Antibody variants against methionine--tRNA ligase

The target was methionine--tRNA ligase, possibly a single domain of it: MTTENGDEAMISYQDFKKVELKVGKVLSVEDHPNADKLLVIRVDLGEETPRTLVAGLKPYYRPEQLEGRRVVVVANLEPAQLRGVASNGMLLAAQDGETVSVLTPDADVAPGSTVL

The starting binder was an antibody Fv: VH: EVQLVESGGGLVQPGGSLRLSCAASGFTFSKYYMNWVRQAPGKGLEWVGEIENEREDYTTHYAESVKGRFTISRDDSKNSLYLQMNSLKTEDTAVYYCAREVILLLPWGALSTGLDPWGQGTTVTVSS VL: DIVMTQTPLSLSVTPGQPASISCKSSQSLDINDEHSELNWVLQKPGQSPQRLIYEVSKRASGVPDRFSGSGSGTDFTLKISRVEAEDVGVYYCMQDIYRLTFGQGTKLEIK

Here is the predicted structure of the unmutated complex.
């Protein structure tokens, strides 16, 4: 039993269906102007305009390692403000100890593709 | 088990140079940002600078008081952090600590959880 | 740069009594509406600094529960519910959200 909020209660398929996951293509990556550990990432989700996401990936990725990559994004999160920059989604990454790896499709799929 | 040990302190005249070392053990050194912090006699803590990890191309940042005179470097193959101090001034007299920056990755972002651990410090005295 | 201002700069406390240290920052330390990046560091006499509190209120490993932190925005407080002899030292607040800076320190002594 962990002392953190690590309880893994089961969820229904109906609850899971509420989460919209999409493939995005990273267009640009910049350091956050007001937070040393955050990146500001513009992502093409197949929408009329790119989205802006904020992610804590700076210690783990250089911008050129992310730019042009396809990523998995939670597309229907409520917007969040992080040090004055709005984040309109959440980029998914796996963590294994000190290793952090951005999730990406293993085939070349279009931005906006649905993740099931 | 996680340890940082500074060395290389000593007495130097104004205008001189000195190189400090920090030996790290007990963690994967190459993945962490590292910092130098100093403390003048009877004074508070003053951040000197940081060096980022390999993924950030070892980018360095410095306090204004040392910019242009001090250079931070690291050798990940030797688990070692360095501070090259040039054009030393009497105001640079201090105990110099190396410290590991701890970052917690969260789904929505990242938080610094401070500096942990700190080394024991090495004393630099700049006097004529 | 974010300026960190501590009050008081010196505190003399009878053992068993509470202590309170204020830290004010020149800019908000909030990362979002729920989290702030404010840390507390303790330097005991003759020792290196050590992490005490992180993320405003979370105690580092081995820190007794008589230490508590609170605050948000620009105003933060460290409290010791009952001061013990081992608590003597200098307490620093620090932020690492944007270009690391320290407060001036608060020296805690036993009276």

Numbering runs sequentially along each chain; antibody residues carry VH or VL, and all others are the target's. Binding was never measured, and every structure and outcome here came from a computer prediction.

The site consisted mostly of loops. VL lay against N34 to L38 and against R83, while VH covered G56 to Y60 and reached L82 and E98 to V100. Both chains formed salt bridges with K37. Each trial modified the best design so far and was compared with it.

Trial 1 made VL Q27V in CDR-L1, where the glutamine only grazed R83. This was expected to reduce affinity and was dropped. The model could not place the variant reliably, so the cause remained unclear.

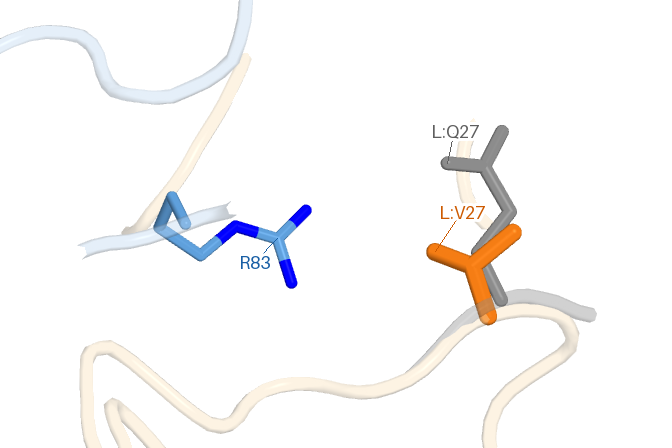
VL Q27V beside target R83, with the old side chain gray, the new one orange and target residues blue. Throughout, dashed lines are the polar contacts of just the one model drawn; the description keeps to bonds found in a majority of the models.

Trial 2 tested VL I31R + VL R99K. The CDR-L1 isoleucine had rested against L38 and shared a backbone hydrogen bond with R83, while the CDR-L3 arginine bonded to D36 through its own backbone. The result was a large predicted loss, and both were discarded. No dependable structure emerged. A new positive charge near R83 may have been unwelcome, but neither mutation was tested alone.

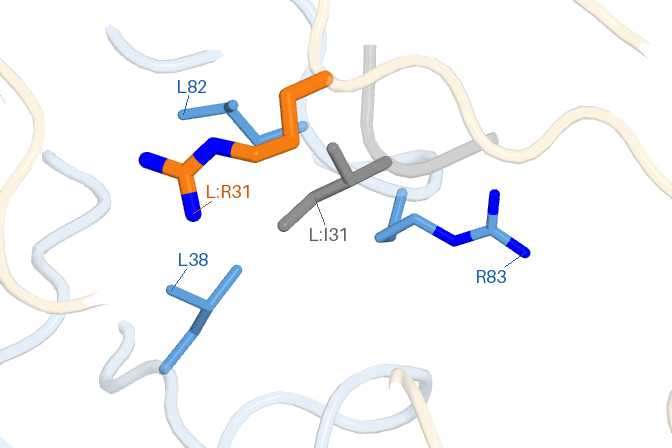
VL I31R with target L38, L82 and R83.

Trial 3 combined VH T28Y + VL I97Y. The CDR-H1 threonine had hydrogen-bonded to E98; the CDR-L3 isoleucine had leaned on R83 and paired backbones with D36. Affinity was expected to fall sharply, so the starting design stayed. The binding geometry was uncertain, and crowding by either bulky ring was only a possible explanation.

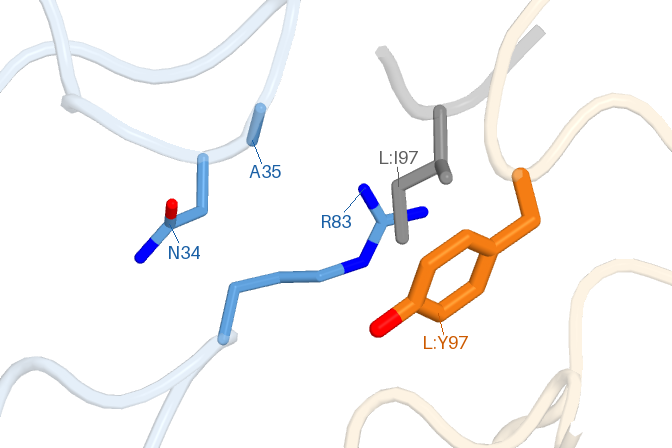
VL I97Y with target N34, A35 and R83.

Trial 4 moved to CDR-H3 with VH W108R, replacing a tryptophan that lay against L82. It was expected to enhance affinity and was carried forward. The arginine merely brushed L77, E78, A80, L82 and M90. Elsewhere, VH L105 gained a backbone hydrogen bond to Q95 and VH L111 settled against K37 and G56, while VH A110 left G56 and VL I31 left L38. The benefit may have come from the loop resettling more than from any grip by the arginine.

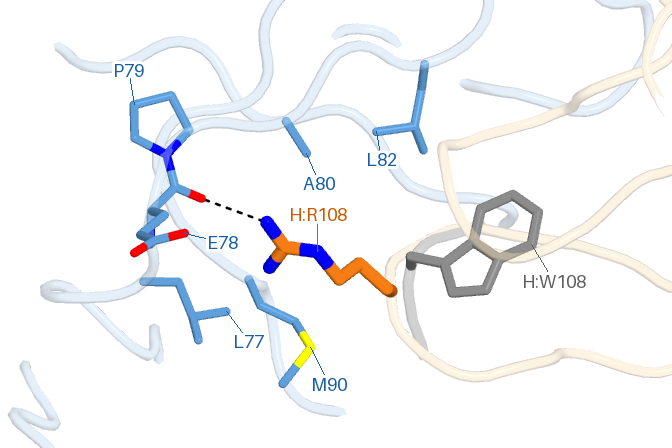
VH W108R with target L77, E78, A80, L82 and M90.

Trial 5 made VH E52H + VH L111E. The CDR-H2 glutamate by now only skimmed K58, and the leucine sat against K37 and G56. The pair gave a predicted loss and was set aside. Neither new residue held a lasting contact. VH R108 gained hydrogen bonds, but VH L105 lost its bond to Q95 and VH T113 left K37. Lost nonpolar packing plausibly contributed, since the new glutamate formed no compensating salt bridge with K37.

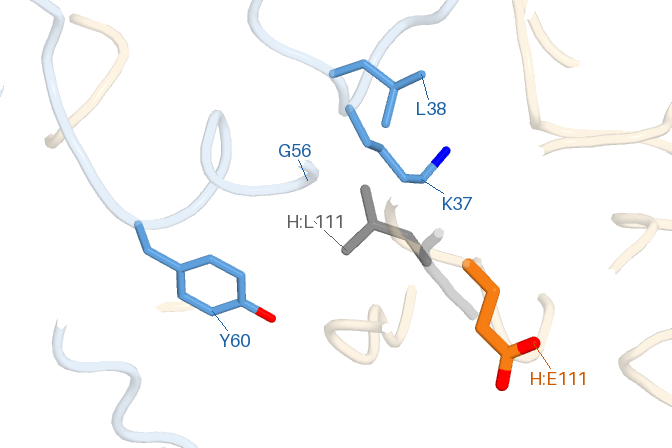
VH L111E with target K37, L38, G56 and Y60.

Trial 6 changed CDR-H2 with VH R55I + VH E56N. The arginine had lain along Y60 and Y61, hydrogen-bonding to the Y60 backbone and, through its own backbone, to R62. The glutamate had a salt bridge with K58 and a bond to the Y61 backbone. Together they brought a predicted gain, and both were kept. The isoleucine nestled against Y60, Y61 and R62 and retained the R62 bond, while the asparagine touched K58 and bonded to its backbone. Close fit by neutral side chains apparently suited this stretch better than charge, though the credit could not be divided.

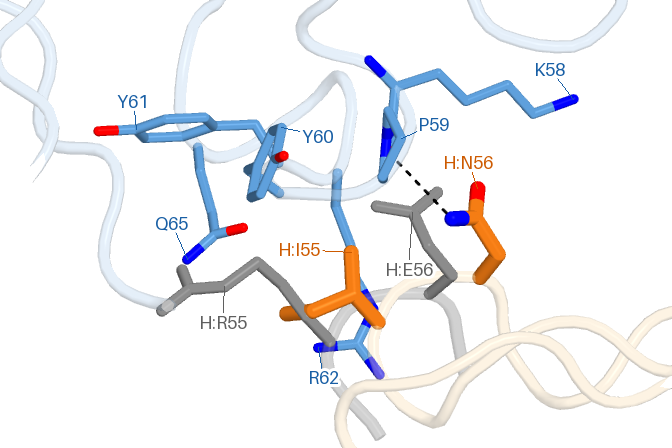
VH R55I + VH E56N with target K58 to R62 and Q65.

Trial 7 introduced VH E54D + VH I103D. The CDR-H2 glutamate had scarcely reached R62, and the CDR-H3 isoleucine had pressed on K37 and P59. Predicted affinity was about the same, and neither was adopted. VH D54 made a backbone bond to R62 and VH D103 a salt bridge with K37, but the latter missed P59, VH L111 lost its packing and VH L105 its Q95 bond. The gains and losses probably cancelled.

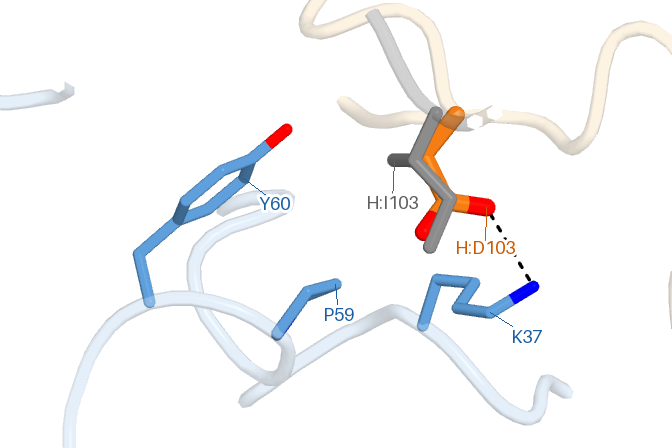
VH I103D with target K37, P59 and Y60.

Trial 8 made VH L104R, at a CDR-H3 leucine in faint contact with Y60 and Q95. Expected affinity hardly moved, and the best design so far stood. The arginine lay against Q95, seemingly too small an addition to matter.

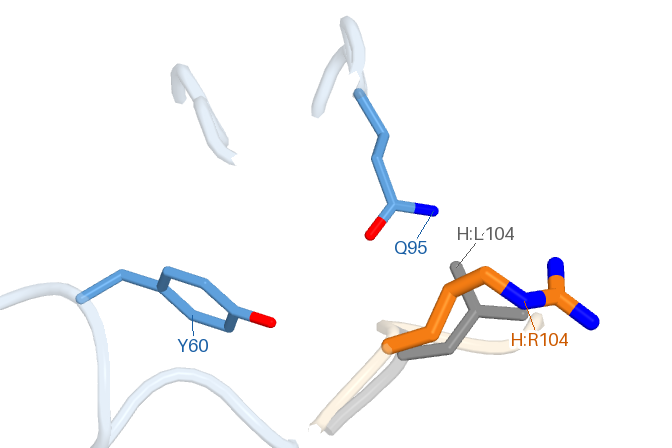
VH L104R with target Y60 and Q95.

Trial 9 combined VH Y32H + VH L104R + VL Y98I. The CDR-H1 tyrosine had touched and hydrogen-bonded to E98, the leucine had grazed Y60 and Q95, and the CDR-L3 tyrosine had covered N34 and A35. This set was expected to enhance affinity, and all three went forward. The histidine preserved both E98 interactions, the arginine stayed peripheral and the isoleucine kept N34. Nearby, VL D30 gained a backbone bond to R83 as VL Q27 lost its bond there, VL I97 reached A35, and VL D96 no longer sat close to the like-charged D36. Easing that repulsion may have helped. Because VH L104R alone had been neutral, the tyrosine replacements or the combination seemed the likelier source.

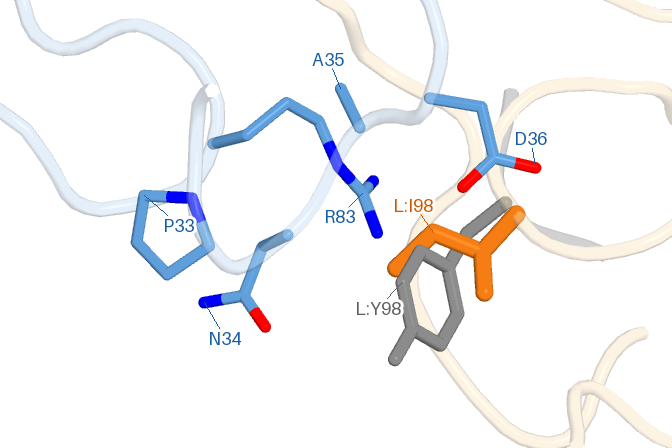
VL Y98I with target P33 to D36 and R83.

Trial 10 tested VH K31S + VH I55R + VH N56E. The CDR-H1 lysine had lightly touched E98 and T99, the isoleucine had engaged Y60, Y61 and R62, and the asparagine had held K58. A predicted loss followed, and the set was dropped. The serine bonded to E98 and the arginine to the Y60 backbone, but the packing against Y61 disappeared, the glutamate made only glancing contacts, and VH N53 lost its bond to the P59 backbone. This supported the neutral CDR-H2 pair of trial 6, although the serine's share was unknown.

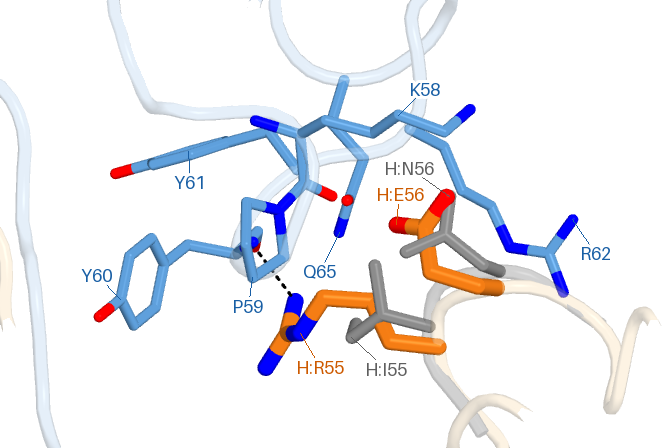
VH I55R + VH N56E with target K58 to R62 and Q65.

Trial 11 made VL D30E + VL I98R, where the aspartate's backbone had bonded to R83 and the isoleucine had met N34. The prediction was essentially unchanged, so neither was retained. The glutamate kept the bond, as a main-chain interaction allows. The arginine touched N34 and D36 and bonded to the P33 backbone; the contacts did not explain why this brought no benefit.

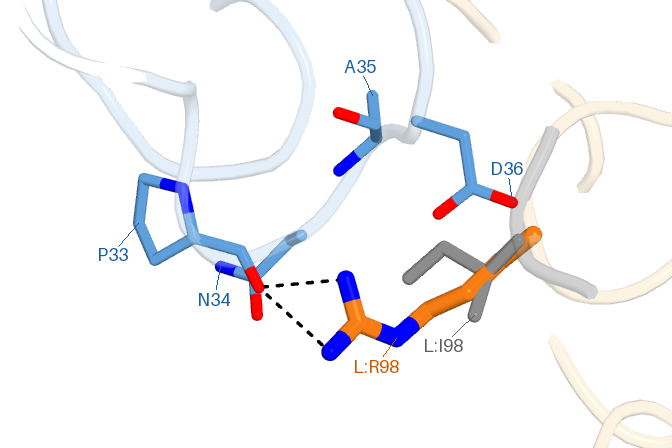
VL I98R with target P33, N34, A35 and D36.

Trial 12 examined VL I31T, at the isoleucine whose backbone paired with that of R83. There was no clear predicted gain or loss, and isoleucine stayed. The threonine only skirted Q81, L82 and R83, suggesting that this position could tolerate a small, uncharged substitute despite the looser contact.

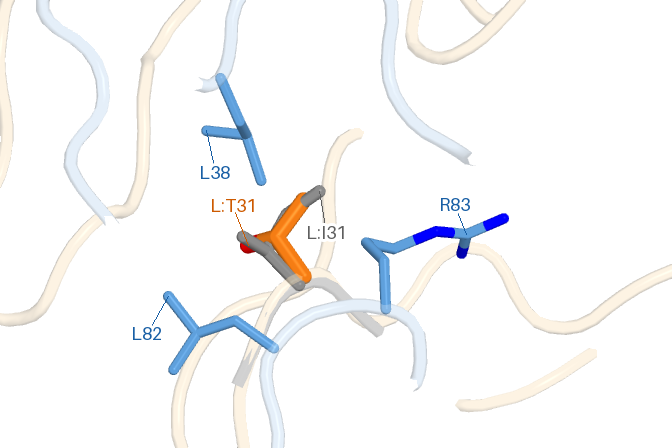
VL I31T with target L38, L82 and R83.

Trial 13 altered CDR-H3 with VH R100W + VH L105F. The arginine had just reached E98, while the leucine had contacted G56 and V100 and made its backbone bond to Q95. Modelled affinity held level, and the pair was not kept. The tryptophan remained marginal; the phenylalanine preserved the leucine's contacts and added L57, Y60 and A93. This largely nonpolar patch appeared to have room for a ring without clearly rewarding it.

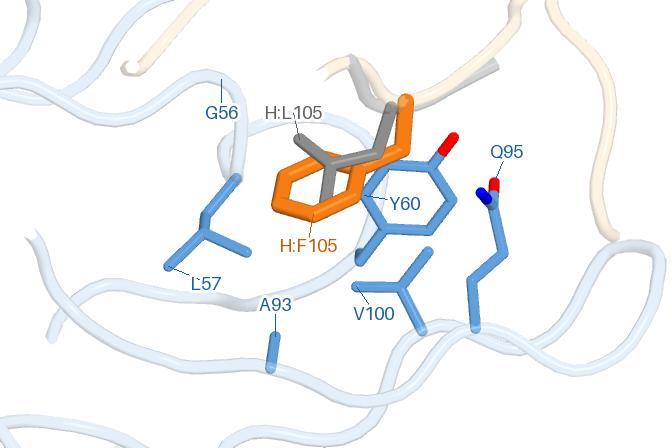
VH L105F with target G56, L57, Y60, A93, Q95 and V100.

Trial 14 paired VH E54Q + VH R108W. The glutamate had a backbone bond to R62, and the arginine lay loosely by A80, L82 and M90. Expected affinity was similar, leaving the best design so far in place. The glutamine had no stable contact, while the tryptophan rested on A80 and M90. So the advantage of arginine in trial 4 may have depended on the surrounding sequence, or been masked here by the second mutation.

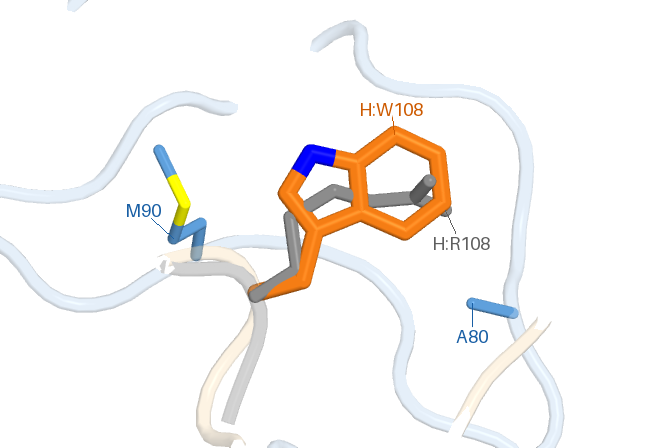
VH R108W with target A80 and M90.

Trial 15 made VH L111I, at the leucine lying against K37 and G56. The exchange was predicted to be neutral, and leucine remained. Isoleucine kept both contacts and added P59, so either aliphatic shape seemed to serve.

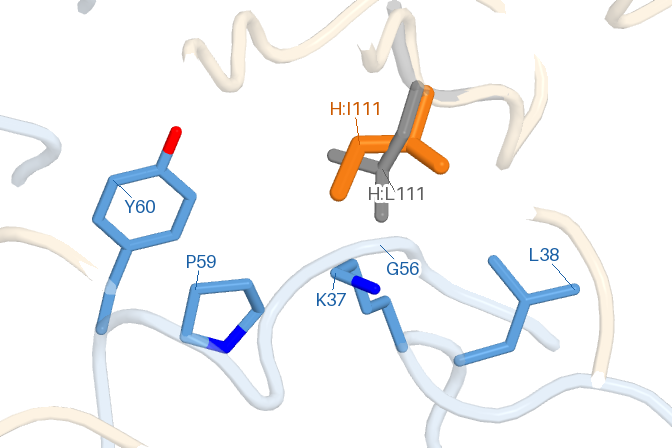
VH L111I with target K37, L38, G56, P59 and Y60.

The best design overall came from trial 9 and represented a large predicted gain over the start. It carried VH Y32H + VH R55I + VH E56N + VH L104R + VH W108R + VL Y98I.

Its sequence was: VH: EVQLVESGGGLVQPGGSLRLSCAASGFTFSKHYMNWVRQAPGKGLEWVGEIENEINDYTTHYAESVKGRFTISRDDSKNSLYLQMNSLKTEDTAVYYCAREVIRLLPRGALSTGLDPWGQGTTVTVSS VL: DIVMTQTPLSLSVTPGQPASISCKSSQSLDINDEHSELNWVLQKPGQSPQRLIYEVSKRASGVPDRFSGSGSGTDFTLKISRVEAEDVGVYYCMQDIIRLTFGQGTKLEIK

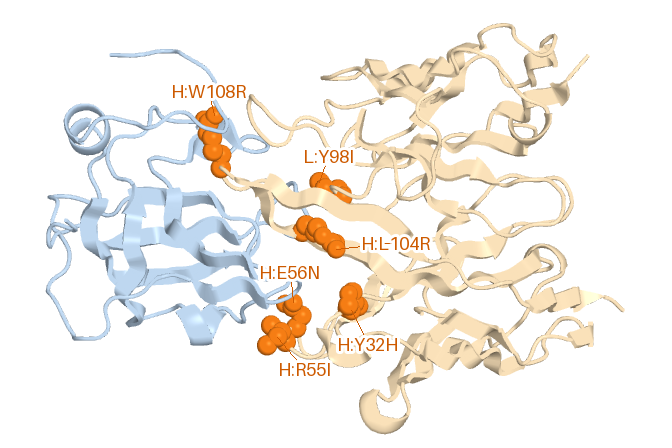
The final complex, with the target pale blue, the binder pale orange and side chains that differ from the start as orange spheres.

The predictions favored a binder that surrounded K37, with acids at VH E101 and VL D96 for its charge and packing from VH Y33, VH I103 and an aliphatic residue at VH 111. They favored a hydrophobic side chain at VH 105 against G56 and V100, and neutral VH I55 and VH N56 along K58 to R62. A hydrogen-bonding ring at VH 32 served E98, while the preference for arginine at VH 108 was less certain. VL held R83 and D36 largely through backbone bonds.

The changes to avoid were valine at VL 27 and, with the caution that each was tested alongside other mutations, charge at VH 55, VH 56, VH 111 or VL 31, tyrosine at VH 28 or VL 97, histidine at VH 52 and lysine at VL 99. Extra contacts alone often left predicted affinity where it was.